Q: The target is H/ACA ribonucleoprotein complex subunit 2: MDNKKGEKTEEKSRAWPKADNQMQKQILDLCNQAVLYKQLKKGANESTKSLNRGVADLIILAADTEPLEIILHLPLLCEDKNVPYVYVGKQADLGRACGVSRNIVAAVILHHPDSQLQSQINEMKDKVEQLLL
The starting binder is a nanobody: QVQLQESGGGLVQPGGSLRLSCAASGFTFYDYFMSWVRQAPGEGREWVSSIRRITGKTYYADSVKGRFTIARDNVKNTLYLLMDSLKSDDTAVYYCARRDIYYPEYDSWGQGTQVTVSS

Predicted starting complex, target first:
Amino acid sequence: MDNKKGEKTEEKSRAWPKADNQMQKQILDLCNQAVLYKQLKKGANESTKSLNRGVADLIILAADTEPLEIILHLPLLCEDKNVPYVYVGKQADLGRACGVSRNIVAAVILHHPDSQLQSQINEMKDKVEQLLL
Amino acid sequence: QVQLQESGGGLVQPGGSLRLSCAASGFTFYDYFMSWVRQAPGEGREWVSSIRRITGKTYYADSVKGRFTIARDNVKNTLYLLMDSLKSDDTAVYYCARRDIYYPEYDSWGQGTQVTVSS
Repeated sequence: MDNKKGEKTEEKSRAWPKADNQMQKQILDLCNQAVLYKQLKKGANESTKSLNRGVADLIILAADTEPLEIILHLPLLCEDKNVPYVYVGKQADLGRACGVSRNIVAAVILHHPDSQLQSQINEMKDKVEQLLL
Repeated sequence: QVQLQESGGGLVQPGGSLRLSCAASGFTFYDYFMSWVRQAPGEGREWVSSIRRITGKTYYADSVKGRFTIARDNVKNTLYLLMDSLKSDDTAVYYCARRDIYYPEYDSWGQGTQVTVSS
């Protein structure tokens, strides 16, 4: 969050870091491609499992999750596992990007050694890591 | 109460070295993202370096990369900045700052320690 002020209580949310509009589109596009390559798991539980198994490359969270506390363990676990994480604005958009009609509060992009997506995943990981500084 | 106390600043010639320390108390040091930020006279604050709480991954501004090393000792609750190959442009007050992982803003700052690089 920059030091800009002018919005309500949402600027004090623990849903940080949040992608800007352009970055969010890129993240959601990457999620959609990861579904096609079978490199995406949906949900907070699957994200937790993937982190613990060491196969998570990137965690995507929905900032409008209510209550937010149901996903707040994921940033902590990501920090422990050195995995980048980022919020997109809406769980509906994340669900759509993941190929389902339901809301999704968390998703994980998986590491596959021979992935055709590896360069795109790595590029996004680098961009997200800069937000986490 | 949260306290961050910097030390180790001083006057040094160009090409010299200094080691800054930041003693932390009043909070669980281990839980926080820690950074060094500097402020030259008449300038705004400039981020210098950060280190993550668990993995110890480090980050540096381009202006100091390769010359400065950040480290943390979670047993002694101390943050360090080893500064090598100092230049006159490095003259500034150096601040230690902490950040909760859930928020972008630094929520506590030390008093600062002066580093002066002069021939």
Where do they meet?

A: All structures and outcomes here are computed, and none is confirmed by experiment. Numbering runs sequentially along each chain, without an antibody scheme. The binder's CDR2 faces the target's acidic Glu79, Asp80 and Glu129, along with Asn82. CDR3 lies against the target's helical Leu72, Pro75, Leu76 and Leu132 and its loop residues Arg14 and Trp16. CDR1 touches target Leu133.

Q: If we introduce T55S and Y102M together, should we expect the binder to improve?

A: No, expect a decline. In CDR3, Tyr102 rests against target Arg14, Leu72 and Pro75 and hydrogen-bonds to the Leu72 backbone. Methionine touches Leu72 and Leu76 but has no hydroxyl for that bond. In CDR2, serine keeps threonine's contact with target Asn82. The lost tyrosine is the likelier cause, though the changes are not separated.

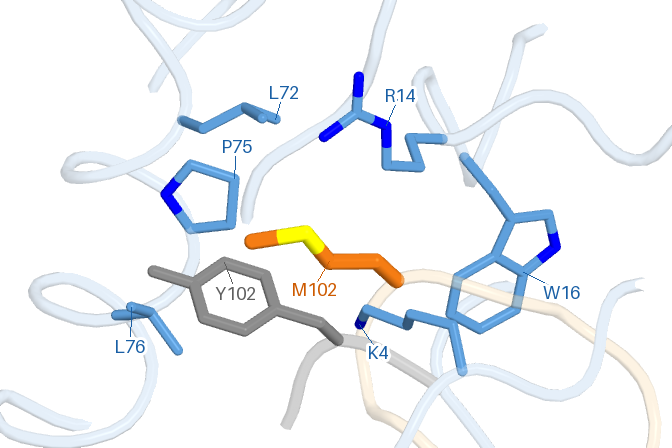
Y102M near target Arg14, Leu72, Pro75 and Leu76, with the old side chain gray, the new one orange and target residues blue. Dashes in these pictures mark polar contacts in a single prediction; the text follows the consensus of the predictions, so the two can differ.

Q: Does R99Y weaken or strengthen the predicted association?

A: It weakens it greatly. Arg99 in CDR3 lies against target Trp16 and hydrogen-bonds to the backbone of target Leu132. With tyrosine, the binder cannot be placed reliably. Arginine's long, flexible reach may be what links those two parts of the target.

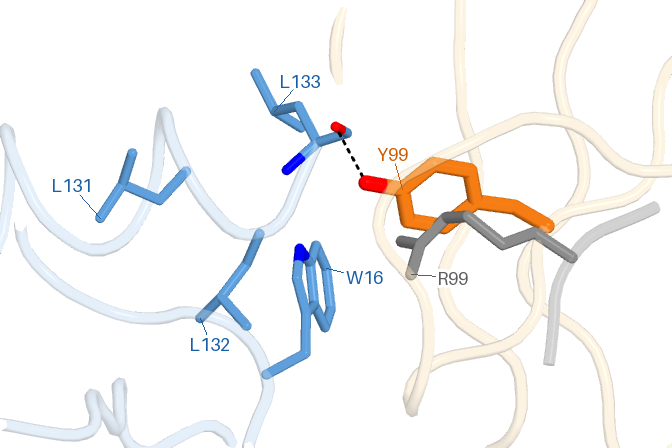
R99Y beside target Trp16, Leu132 and Leu133.

Q: Claim: P104W and the incumbent, still the starting design, bind about equally. True or false?

A: False; the candidate is predicted to bind far worse. Pro104 in CDR3 sits against target Trp16, and the tryptophan version yields no dependable binding geometry. The larger ring may not fit, or the loop may need proline's rigidity.

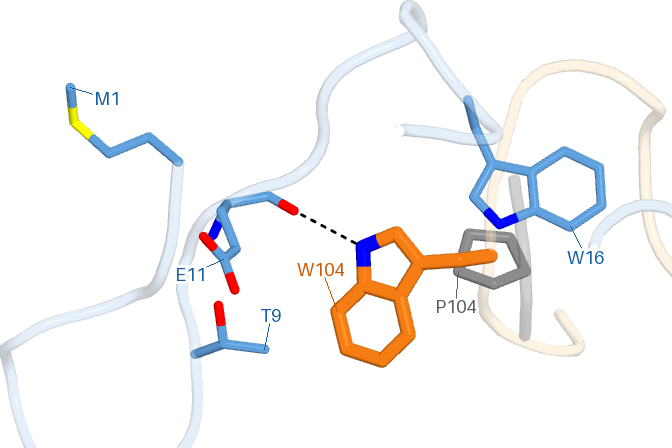
P104W with target Thr9, Glu11 and Trp16.

Q: Should we expect an improvement from R52I?

A: No, a decline is expected. Arg52 in CDR2 forms a salt bridge with target Glu79, which the shorter, uncharged isoleucine only grazes. Losing that charge pair probably explains the drop.

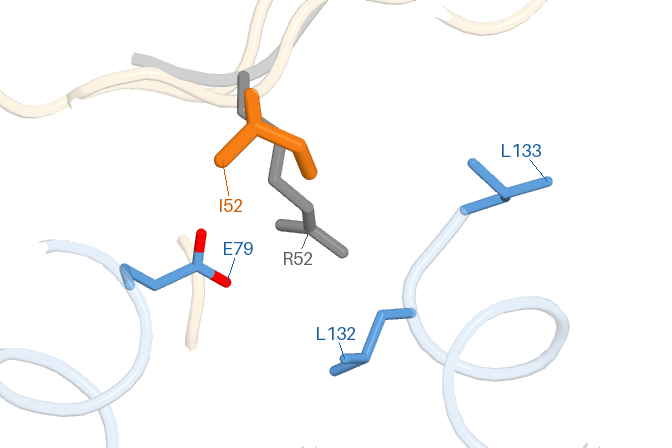
R52I with target Glu79, Leu132 and Leu133.

Q: Is the modelled association stronger or weaker with Y59E?

A: Weaker. Tyr59 in CDR2 hydrogen-bonds to target Glu129 and leans on both it and Leu133. Glutamate keeps only Leu133 and brings a negative charge near Glu129, which plausibly repels it. Binder Phe33 also shifts from target Leu133 to Glu79, which binder Ile101 stops touching.

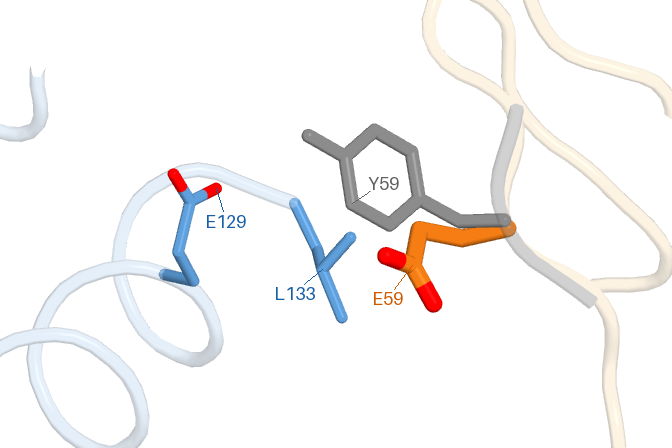
Y59E beside target Glu129 and Leu133.

Q: True or false: a candidate with F33V and T55Y binds about as well as the incumbent.

A: False; it is predicted to bind better, and both changes carry forward. Phe33 in CDR1 touches target Leu133 and Thr55 in CDR2 touches target Asn82, yet neither replacement makes a lasting contact. Binder Arg53 gains contact with target Glu79, while binder Ile54 loses target Asp80. These contacts do not explain the gain, and neither change can take the credit alone.

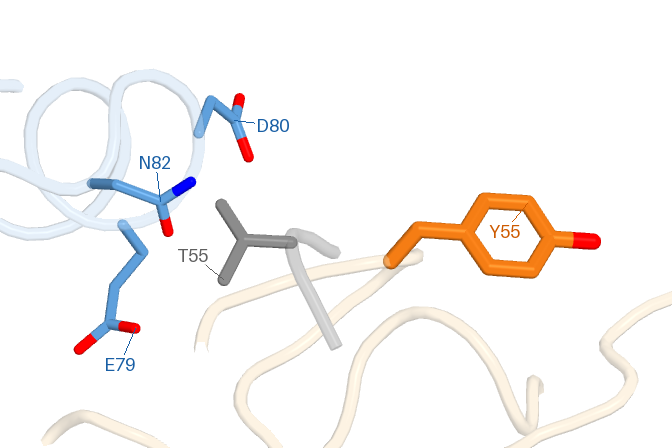
T55Y near target Glu79, Asp80 and Asn82.

Q: If we add D107Q, should the binder improve?

A: No, expect no meaningful difference. Neither aspartate nor glutamine at this CDR3 position engages the target consistently, so the charge seems to matter little. The incumbent keeps Asp107.

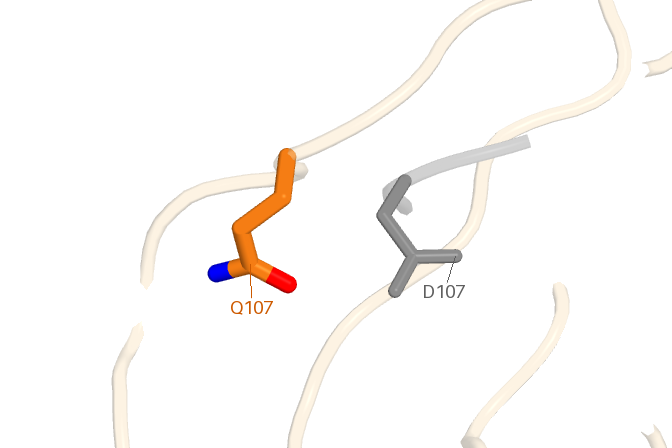
D107Q, with no target residue close enough to draw.

Q: Does F29I weaken or strengthen the association?

A: It strengthens it in the prediction, and this candidate becomes the incumbent. Position 29 in CDR1 has no stable contact with the target before or after. Elsewhere, binder Ile54 regains target Asp80, binder Tyr55 reaches target Asn82, and binder Tyr102 adds target Leu76. The effect looks indirect, perhaps through how the loops settle.

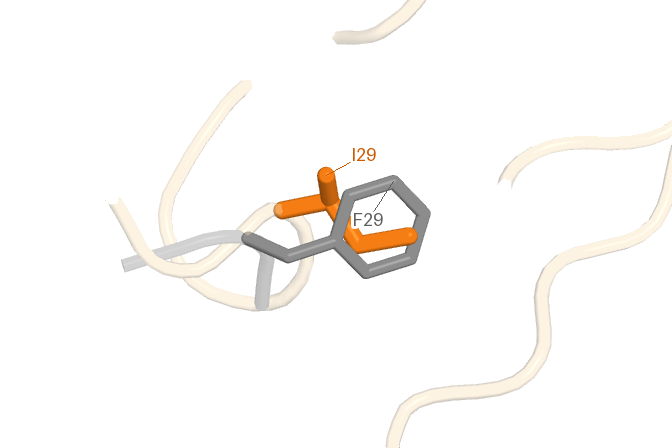
F29I, with no target residue within drawing range.

Q: Claim: Y59F leaves binding about where it is. True or false?

A: True, as modelled, and the incumbent keeps Tyr59. In this design the tyrosine touches only target Leu133, without its earlier hydrogen bond. Phenylalanine contacts target Glu129 and Leu133. Taken with the glutamate result, this suggests the ring matters more than the hydroxyl.

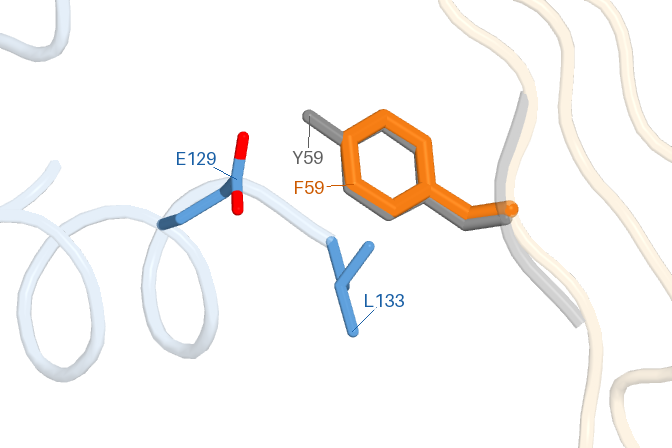
Y59F beside target Glu129 and Leu133.

Q: Would Y103Q be expected to help?

A: No, expect much the same binding, so the change is not kept. Tyr103 in CDR3 lies along target Lys12 and Arg14, whereas glutamine merely brushes target Lys12 and Trp16. That ring's packing apparently adds little.

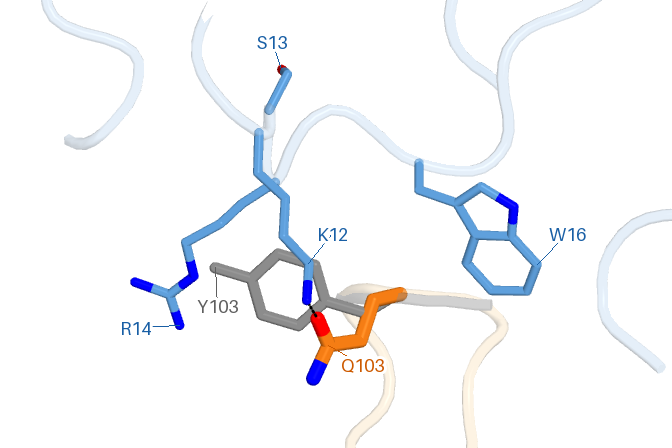
Y103Q with target Lys12, Ser13, Arg14 and Trp16.

Q: Do Y55V and I101W together loosen or tighten the predicted association?

A: They loosen it sharply. Binder Val55 still touches target Asn82, and Trp101 in CDR3 meets target Pro75, Leu76 and Glu79, as isoleucine does. But binder Ile54 loses target Asp80, and binder Tyr102 loses both target Arg14 and its hydrogen bond to the Leu72 backbone. Tryptophan's bulk may displace its neighbor, though valine could share the blame.

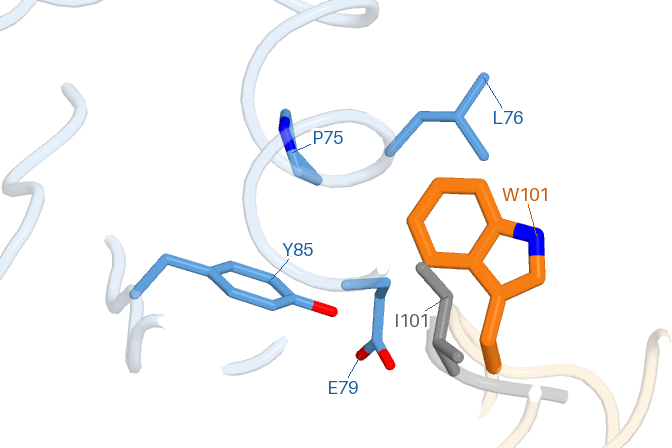
I101W with target Pro75, Leu76, Glu79 and Tyr85.

Q: Claim: the R52M candidate matches the incumbent. True or false?

A: False; its predicted binding is far worse. In the incumbent, Arg52 pairs with target Glu79 and also rests on target Leu132, hydrogen-bonding to its backbone. Methionine only skims target Glu79, Leu132 and Leu133. Like isoleucine, it lacks arginine's charged, hydrogen-donating tip, which this position appears to need.

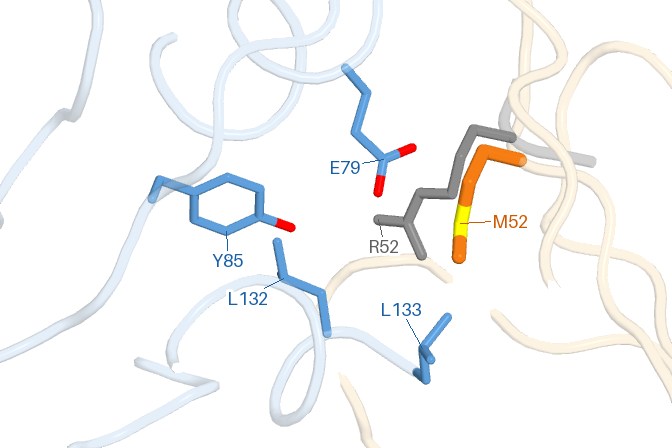
R52M with target Glu79, Tyr85, Leu132 and Leu133.

Q: If we introduce I54G, should we expect a better binder?

A: Yes, improvement is expected, and the change carries forward. Ile54 in CDR2 touches target Asp80, while glycine hardly reaches Glu79 or Asp80. Its neighbors gain, however: binder Tyr55 forms a backbone-to-backbone hydrogen bond with target Glu79 and settles against Asp80, and binder Arg53 reaches target Leu76. Glycine's small size or flexibility may let the loop sit closer to the helix.

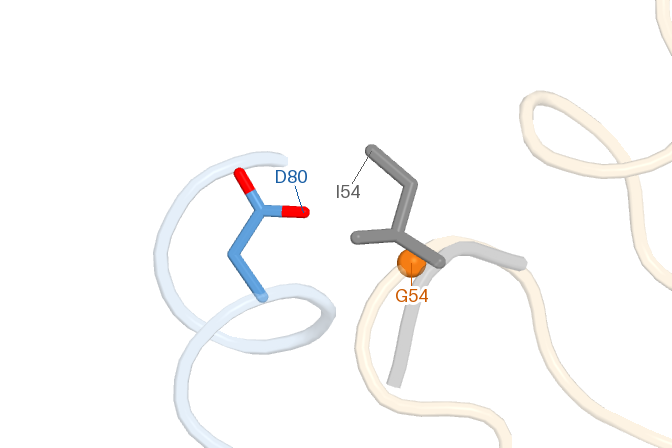
I54G beside target Asp80.

Q: Does combining Y55H with Y102S weaken or strengthen the association?

A: It is predicted to weaken it greatly. Binder His55 still hydrogen-bonds to the target's Glu79 backbone and touches Asn82, but gives up Asp80. Binder Ser102 loses tyrosine's packing across target Leu72, Pro75 and Leu76 and its backbone hydrogen bond, leaving faint contact with target Ser13, Arg14 and Trp16. This again points to Tyr102, although no candidate changes it alone.

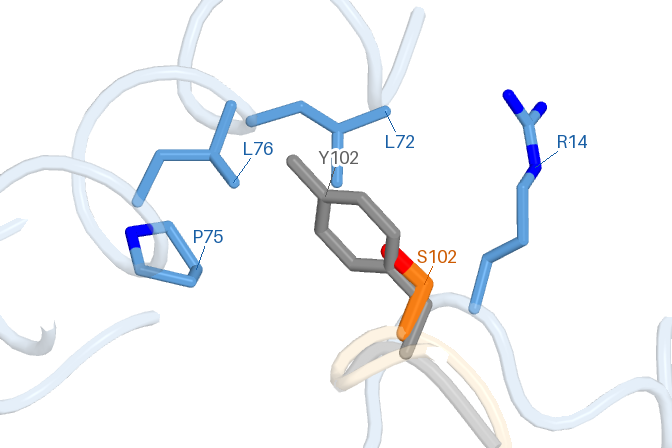
Y102S with target Arg14, Leu72, Pro75 and Leu76.

Q: True or false: Y55T, which restores the starting residue, binds about as well as the incumbent.

A: False; it is predicted to bind worse, so binder Tyr55 stays. Threonine loses the backbone hydrogen bond to target Glu79 and scarcely meets Asp80 or Asn82. This isolates a benefit of tyrosine, at least beside binder Gly54. Its packing may hold the backbone in position for the bond.

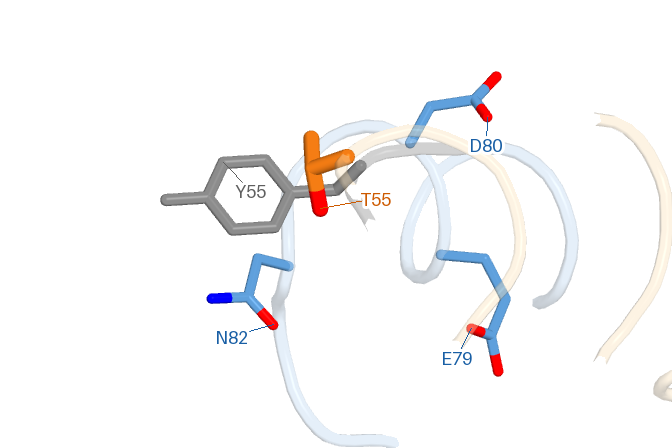
Y55T near target Glu79, Asp80 and Asn82.

Q: Which design comes out best overall?

A: The one carrying F29I, F33V, I54G and T55Y, predicted to bind far better than the start, with a confidently modelled interface: QVQLQESGGGLVQPGGSLRLSCAASGFTIYDYVMSWVRQAPGEGREWVSSIRRGYGKTYYADSVKGRFTIARDNVKNTLYLLMDSLKSDDTAVYYCARRDIYYPEYDSWGQGTQVTVSS

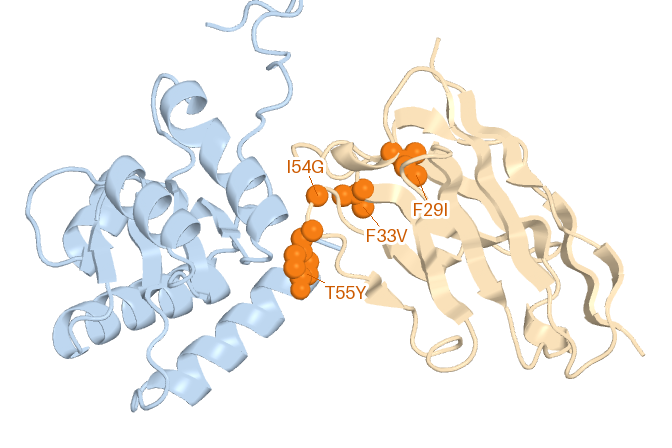
The final complex, with the target pale blue, the binder pale orange and side chains that differ from the start as orange spheres.

Q: What does this target want from a binder?

A: The predictions favor a CDR2 that brings positive charge to the acidic surface: Arg52 for target Glu79 and the Leu132 backbone, and Lys57, never varied, for target Glu129. They also favor tiny Gly54 beside aromatic Tyr55, and an aromatic ring at binder position 59 against target Leu133.

In CDR3, they favor Arg99 and Pro104 against target Trp16. Modestly sized Ile101 and hydrogen-bonding Tyr102 appear to suit the target's nonpolar patch around Pro75, though that evidence comes from paired changes. Binder positions 103 and 107 tolerate glutamine. In CDR1, Ile29 seems to help indirectly, while Val33's own contribution is unresolved.

In the binder, the predictions argue against hydrophobic replacements for Arg52, an acid at 59, large rings at 99, 104 and possibly 101, and probably against giving up Tyr102.